Designing a minibinder against a putative pre-16S rRNA nuclease

The target is a putative pre-16S rRNA nuclease from Gammaproteobacteria.

Target sequence: MTKPIEGVVIGFDFGLKRIGVAIGQTITRTATPEAIVASKDGKPDWEHISRLFEEWKPSAIVVGLPMRLNGEEQALTQPARKFGQRLSGRYQRPVYYIEEQLSSIEAEQRKTKTDQPMDDHAAQIILENWLDAL

Starting binder sequence: SSDEEEKEDKEEIEALIEVLKKDLKEAEELLEKLGDEEFRKEWRKIVKEFYDVLEDFIKGTKSLKQIIKELIKVLEKVIEFLEKLKASQ

Co-folded model of the target and the binder:
């Protein structure tokens, strides 16, 4: 039996230009928006992410996987999965995924727009969905 | 007995956590509506303090009575913060 995930957790809402970040706690099963990390063509600001890990020292990583409303993969699904793999490799913490069903309009906005509001709010929702399932 | 006192302290901790969870949800809802970055920055500090106390509780690095004292202190900060948020509406 593996150890349960306990303590602070960090959640990510992946996008090609902006990545939303939330911080949560397994005891309360609540999360709060923390930051928006800049990204250029899928290359996130790793220095910013490292500062977040140094500050919070999370026990686990949660990444949203954008999916179509019918549950099929879409253009951002694999980049988000790869991002989670890179997080796990860099910071040596387990990564978990939460599927997020998006309309085609919402998915396109995640790829192209930098003015999408409340990206870290979306990360909060993703992280709370994972916390609720514990 | 010492076993009974420990049980009572854990029950008090759980009750404080439940009160804090409700207040945290209220604060998050108000902050979302307000959209004020300075209030959000202040709030993140309070949340970090709360989460740190919970880490100490999980790890058992402080006595249960110390955890209770620290949770009460966080609750006072949350109540004061909620009052500031409501006054700014």
């Amino acid at each position: 039996m593996t150890k349960p995930i306990e303590g602070v957790v960090i959640g990510f809402d992946f996008g090609l230009k902006r990545i939303g970040v939330a911080i949560g706690q397994t005891i309360t099963r609540t999360a709060t928006p923390e930051a928006i990390v800049a990204s250029k063509d899928g290359k996130p600001d790793w220095e910013h992410i490292s500062r977040l890990f140094e500050e919070w020292k999370p026990s686990a990583i949660v990444v949203g996987l954008p999916m179509r409303l019918n549950g099929e993969e879409q253009a951002l699904t694999q980049p988000a999965r790869k991002f989670g793999q890179r997080l796990s490799g860099r910071y040596q913490r387990p990564v978990y995924y939460i599927e997020e069903q998006l309309s085609s309009i919402e998915a396109e906005q995640r790829k192209t727009k930098t003015d999408q509001p409340m990206d870290d709010h979306a990360a909060q929702i993703i992280l709370e969905n994972w916390l609720d399932a514990l | 007995s010492s076993d009974e006192e420990e049980k009572e302290d854990k029950e008090e901790i759980e009750a404080l956590i439940e009160v804090l969870k409700k207040d945290l949800k209220e604060a998050e809802e108000l902050l979302e509506k307000l959209g004020d970055e300075e209030f959000r920055k202040e709030w993140r500090k309070i949340v970090k303090e709360f989460y740190d106390v919970l880490e100490d509780f999980i790890k058992g690095t402080k006595s249960l009575k110390q955890i209770i004292k620290e949770l009460i202190k966080v609750l006072e900060k949350v109540i004061e913060f909620l009052e500031k948020l409501k006054a700014s509406q």

All structures and binding effects described here are computed predictions, not measurements.

Trial 1. What does R44→K, in the binder's second helix, do to the starting design? Result: The change is predicted to weaken binding. R44 hydrogen-bonds to the backbone of target P33 and E34 and forms a salt bridge with target D120. Lysine keeps the E34 contacts but loses the other two, perhaps because its single amino group cannot serve as many partners as arginine's broad tip. R44 stays.

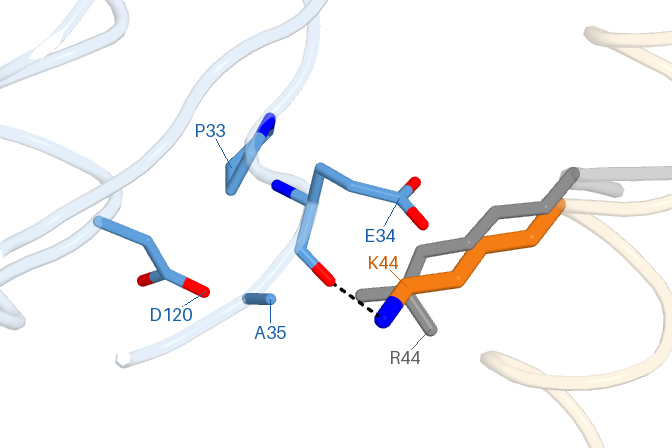
Binder R44→K near target P33, E34 and D120, with the old side chain gray, the new one orange and target residues blue. Throughout, dashed lines are the polar contacts of just the one model drawn; a bond that most other predictions lack is treated as absent in the text.

Trial 2. What happens with K45→S, one position along? Result: Predicted binding strengthens. Neither side chain holds a steady contact with the target, so any effect is probably indirect. Elsewhere, binder K21 gains a hydrogen bond to the target T28 backbone, binder E28 moves from target T32 to Q124, and binder W43 settles against T32. The design with S45 becomes the best so far.

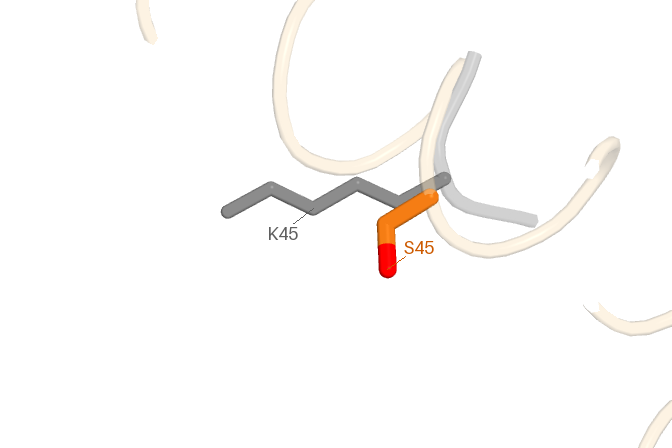
Binder K45→S, with no target residue near enough to draw.

Trial 3. How does the binder fare with E28→Y in its first helix and E55→H in its second? Result: The pair is predicted to weaken binding greatly. Y28 rests against target P33 and H121 but gives up the hydrogen bond to Q124. Binder E55 lies against target G7 and V8 and hydrogen-bonds to the V8 backbone and Q25, whereas histidine only grazes Q25. The lost hydrogen bonds may explain the drop, though either change could be responsible. Both glutamates stay.

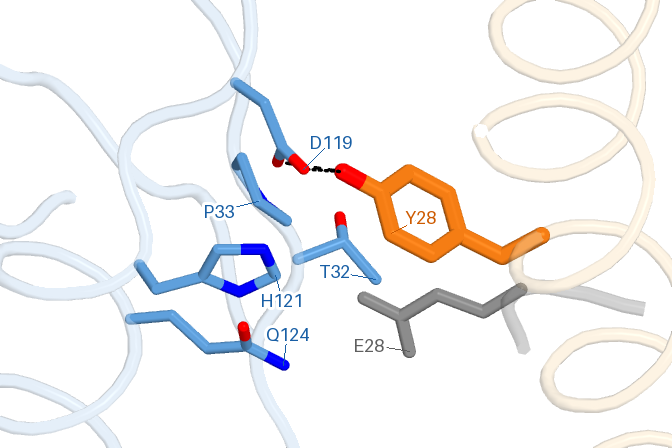
Binder E28→Y near target T32, P33, H121 and Q124.

Trial 4. What follows from I17→A in the first helix? Result: Binding is predicted to weaken. I17 lies against I27, a hydrophobic residue in a target loop, while the small alanine only brushes target T28. Leaving I27 less covered probably costs more than the binder recovers through new contacts around target T32 and P33. The change is dropped.

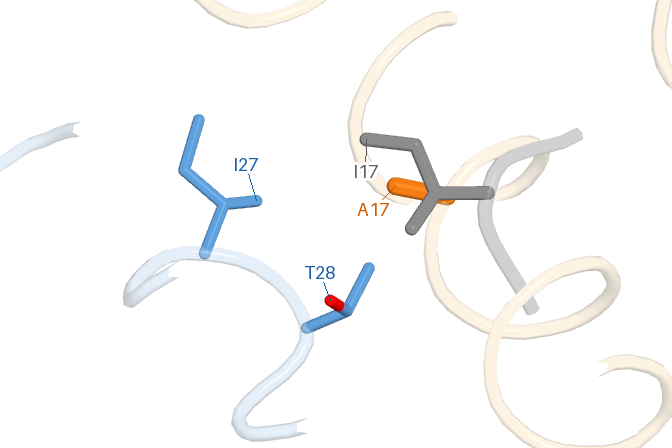
Binder I17→A beside target I27 and T28.

Trial 5. What do E32→D, K48→E and L54→Q do together? Result: Predicted binding falls sharply, and no reliable bound arrangement emerges. In the best design so far, binder E32 hydrogen-bonds to target H121, K48 lies against target E55 and W56, and L54 covers target Q25 and I27. The changes shorten the first side chain, put a negative charge near a target glutamate, and make a hydrophobic contact polar. Any of these could hurt, and none is kept.

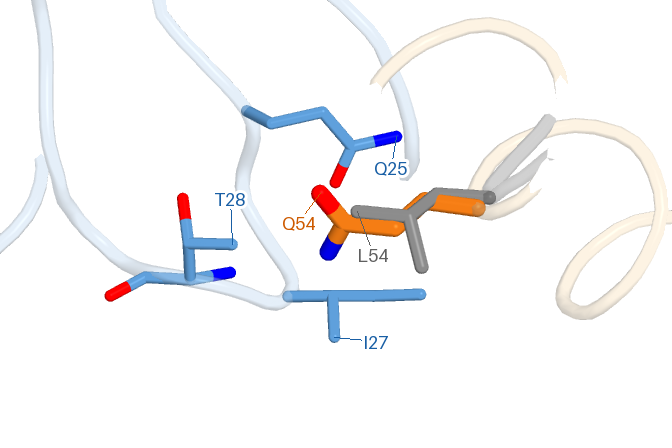
Binder L54→Q, laid onto the earlier design's pose, near target Q25, I27 and T28.

Trial 6. What about R44→H with Y51→E, both in the second helix? Result: This combination is predicted to weaken binding severely, leaving no dependable placement on the target. In the best design so far, R44 forms salt bridges with target E34 and E55, and Y51 spreads over target V8, I23, G24, Q25 and W56. Histidine is shorter than arginine and usually neutral, while glutamate brings charge to a largely nonpolar patch. Both are plausible causes, and both are discarded.

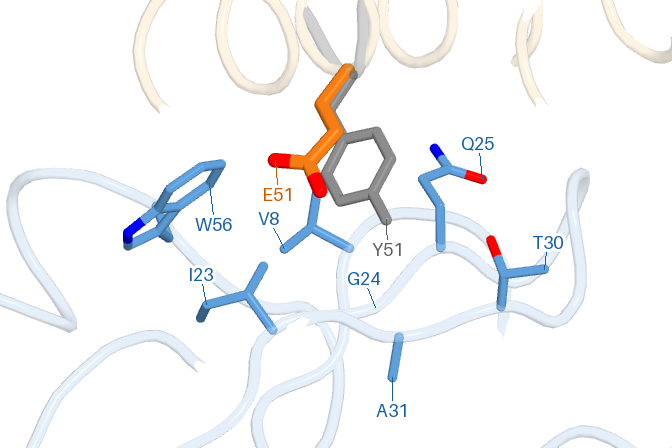
Binder Y51→E, laid onto the earlier design's pose, near target V8, I23, Q25 and W56.

Trial 7. How does E32→K combined with Y51→L turn out? Result: Predicted binding is much weaker, and the binder's position is uncertain. Lysine cannot accept a hydrogen bond from target H121 as binder E32 can. Leucine is hydrophobic but lacks the ring that Y51 lays near target V8 and W56, as well as its polar tip. The two effects cannot be separated, and neither change is kept.

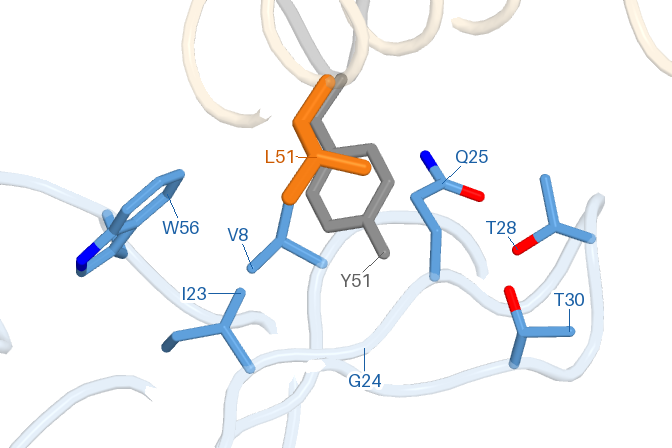
Binder Y51→L near target V8, I23, Q25 and W56.

Trial 8. What does R44→K do now that the binder carries S45? Result: It is again predicted to weaken binding. Lysine touches target E34 and hydrogen-bonds to its backbone, but arginine's salt bridges to target E34 and E55 disappear. Binder E32 and E55 also lose their hydrogen bonds to target H121 and Q25. Positive charge alone seems insufficient here, and R44 remains.

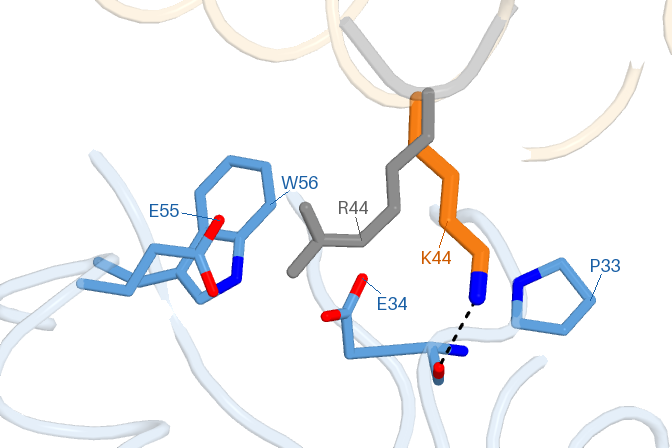
Binder R44→K near target P33, E34, E55 and W56.

Trial 9. What comes of making R44→K, Y51→I and I58→V at once? Result: A large loss of binding is predicted, with no trustworthy model of the complex. Lysine alone does less harm, so the other changes probably contribute. Isoleucine replaces the broad ring over target V8 and W56 with a branched chain, and valine shortens the side chain touching target E6 and I27. All three are rejected.

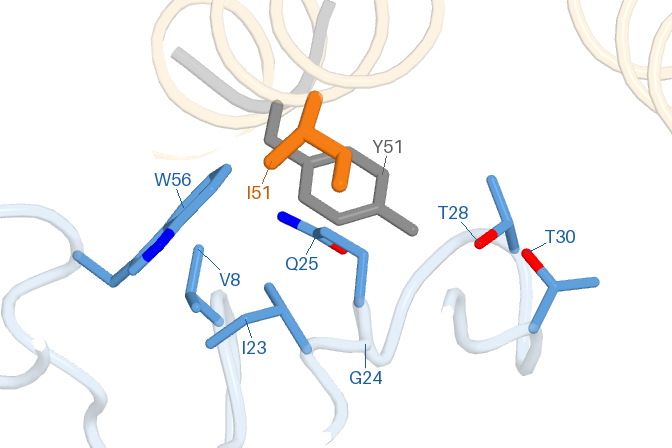
Binder Y51→I near target V8, I23, Q25 and W56.

Trial 10. What is the effect of V47→R in the second helix? Result: Predicted binding is essentially unchanged. Valine scarcely reaches target T32, whereas arginine lies against T32 and W56 and forms a salt bridge with target E34. Meanwhile, binder E55 loses its hydrogen bond to target Q25, which may offset the gains. Added contacts need not improve a design, and V47 stays.

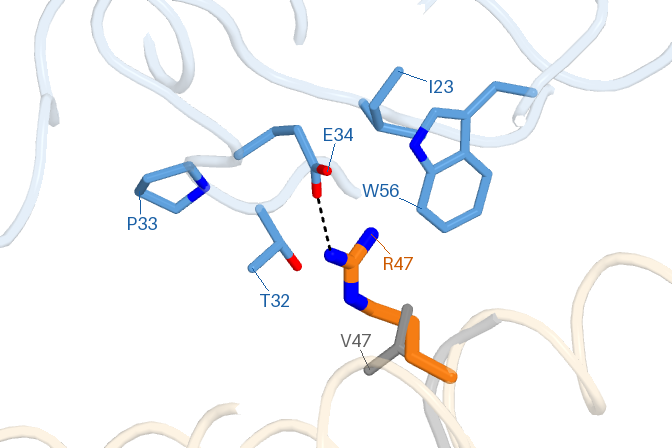
Binder V47→R near target T32, E34 and W56.

Trial 11. How do K21→R, V47→I and Y51→N work together? Result: The trio is predicted to strengthen binding. R21 still touches target T28, but its hydrogen bond goes to the backbone of I27 instead of T28. The slightly larger I47 reaches target W56. N51 gives up much of tyrosine's surface, keeping target V8 and hydrogen-bonding to Q25. Binder L24 and K25 also gain contact with target T28 and T30. A large ring at position 51 is thus dispensable in this setting, although no single change can be credited from this trial. All three are carried forward.

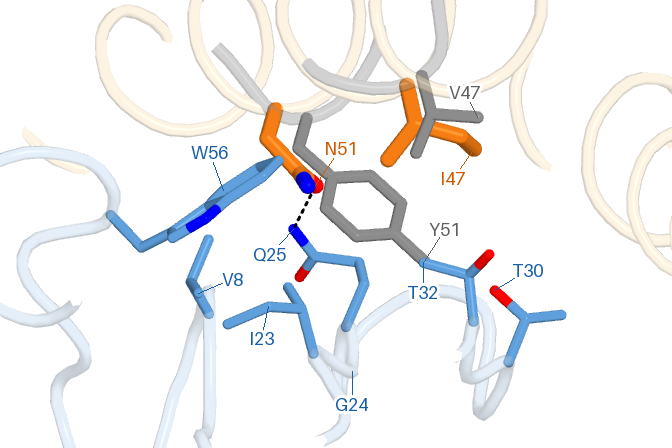
Binder Y51→N and V47→I near target V8, Q25, T32 and W56.

Trial 12. What happens when R21→K restores the original residue? Result: Predicted binding weakens markedly. Lysine still touches target T28, but the backbone hydrogen bond shifts from I27 back to T28. Binder L24 loses T28, and binder E32 loses its hydrogen bond to target H121. This isolates arginine as valuable in the current design, possibly because it helps seat the first helix. R21 is retained.

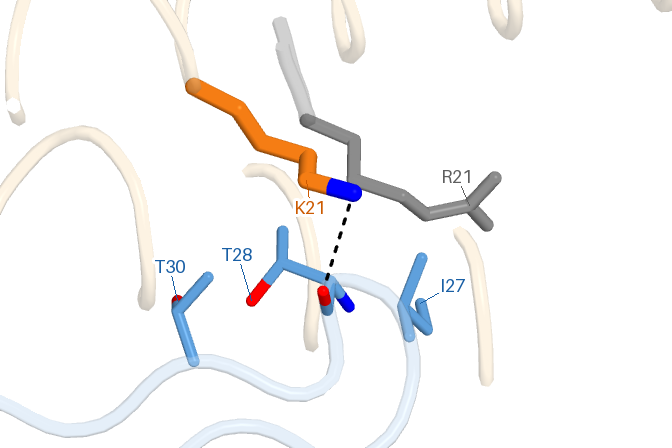
Binder R21→K near target I27, T28 and T30.

Trial 13. What does E28→N do in the first helix? Result: The change is predicted to weaken binding substantially. In the best design so far, E28 hydrogen-bonds to both target T32 and Q124. The shorter, neutral asparagine bonds to T32 and the target A31 backbone but misses Q124, and binder R40 loses its bond to T32. Glutamate's reach or charge appears to matter, so it stays.

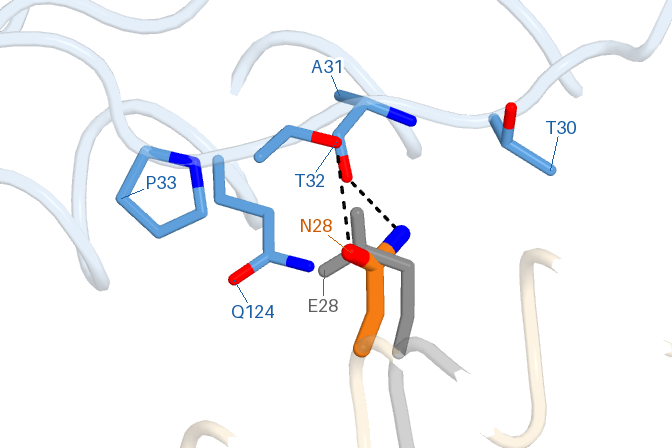
Binder E28→N near target A31, T32 and Q124.

Trial 14. How does I17→A fare when paired with E14→Y? Result: Together they are predicted to strengthen binding. E14 has no lasting target contact, but tyrosine, about one helical turn from position 17, lies against target I27, which A17 only skims. Binder E18 gains a salt bridge with target R29, and binder R21 gains contact with R29 and T30. Since alanine alone is unfavorable in an earlier design, tyrosine probably takes over the covering of I27, perhaps using the space alanine frees. Both changes join the best design so far.

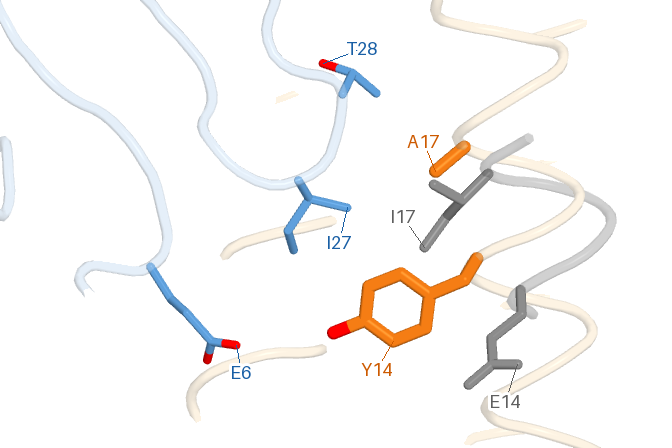
Binder I17→A and E14→Y near target E6, I27 and T28.

Trial 15. What follows from K10→I together with R44→K? Result: The prediction is for weaker binding. Binder position 10 makes no steady target contact with either residue. K44 keeps a salt bridge to target E34 but loses the one to target E55, and binder E18 loses its bridge to target R29. Earlier trials make lysine the likelier cause, though I10 is not tested alone. Neither is kept.

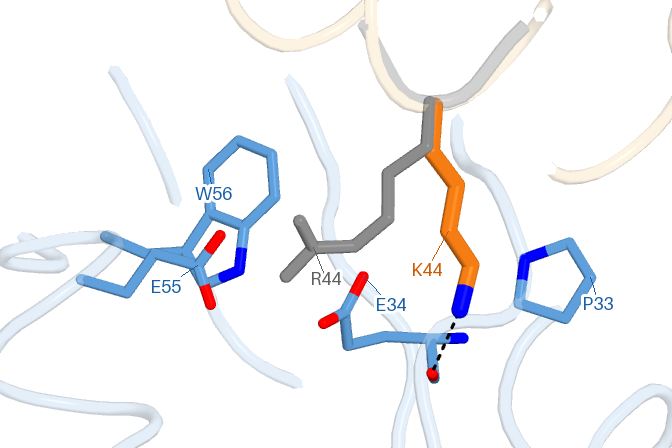
Binder R44→K close to target P33, E34, E55 and W56.

Trial 16. What does I47→R do in the second helix? Result: It is predicted to weaken binding greatly. Isoleucine rests on target W56, while arginine touches T32 instead, without the E34 salt bridge seen in trial 10. Binder E28 loses its bond to target Q124, and binder R40 loses target T32 and P33. Arginine matches valine in the earlier design but falls well short of isoleucine here, perhaps because it now gives up W56 and disturbs its neighbors. I47 stays.

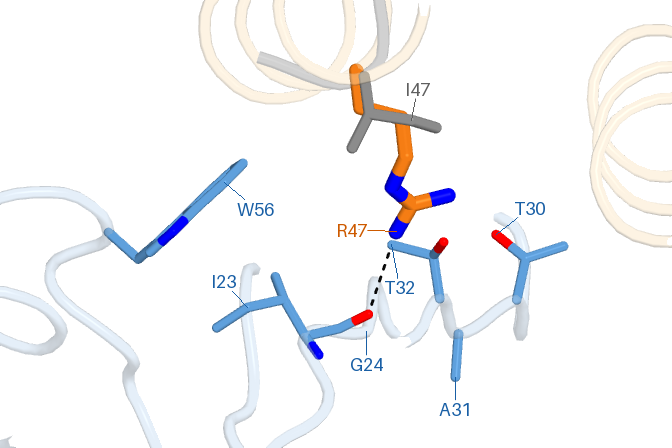
Binder I47→R near target I23, T32 and W56.

The best design overall comes from trial 14 and carries E14→Y, I17→A, K21→R, K45→S, V47→I and Y51→N. It is predicted to bind far more strongly than the starting design, with a confidently modelled interface.

Final binder sequence: SSDEEEKEDKEEIYALAEVLRKDLKEAEELLEKLGDEEFRKEWRSIIKEFNDVLEDFIKGTKSLKQIIKELIKVLEKVIEFLEKLKASQ

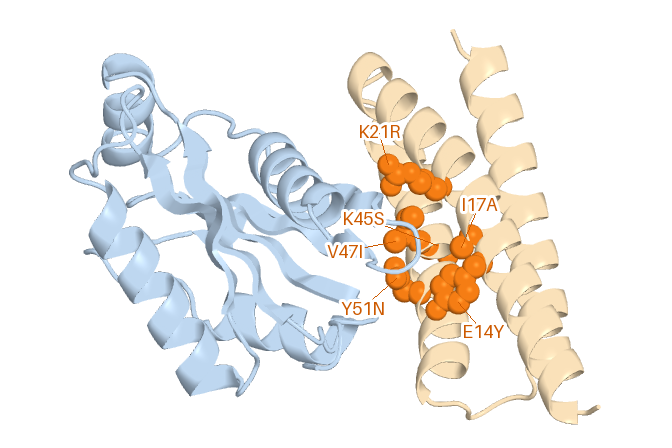
The whole final complex, with the target pale blue, the binder pale orange and the side chains that differ from the start as orange spheres.

The predictions favor hydrophobic cover for target I27, supplied by binder Y14, L54, F57 and I58, and a compact nonpolar side chain, binder I47, against target W56. They favor arginine at binder position 21, along target T28 to T30 and reaching D132, and at position 44, bridging target E34 and E55. Glutamate suits binder position 28, where it links target T32 and Q124. Binder N51, alongside R21 and I47, offers a small polar partner for target Q25, while binder E18 pairs with target R29.

The predictions argue against lysine at binder positions 21 and 44, asparagine at 28, arginine in place of I47, and shrinking position 17 without other cover for target I27. The unfavorable changes at binder positions 32, 48, 51, 54, 55 and 58 all come in combinations, so they are less certain warnings.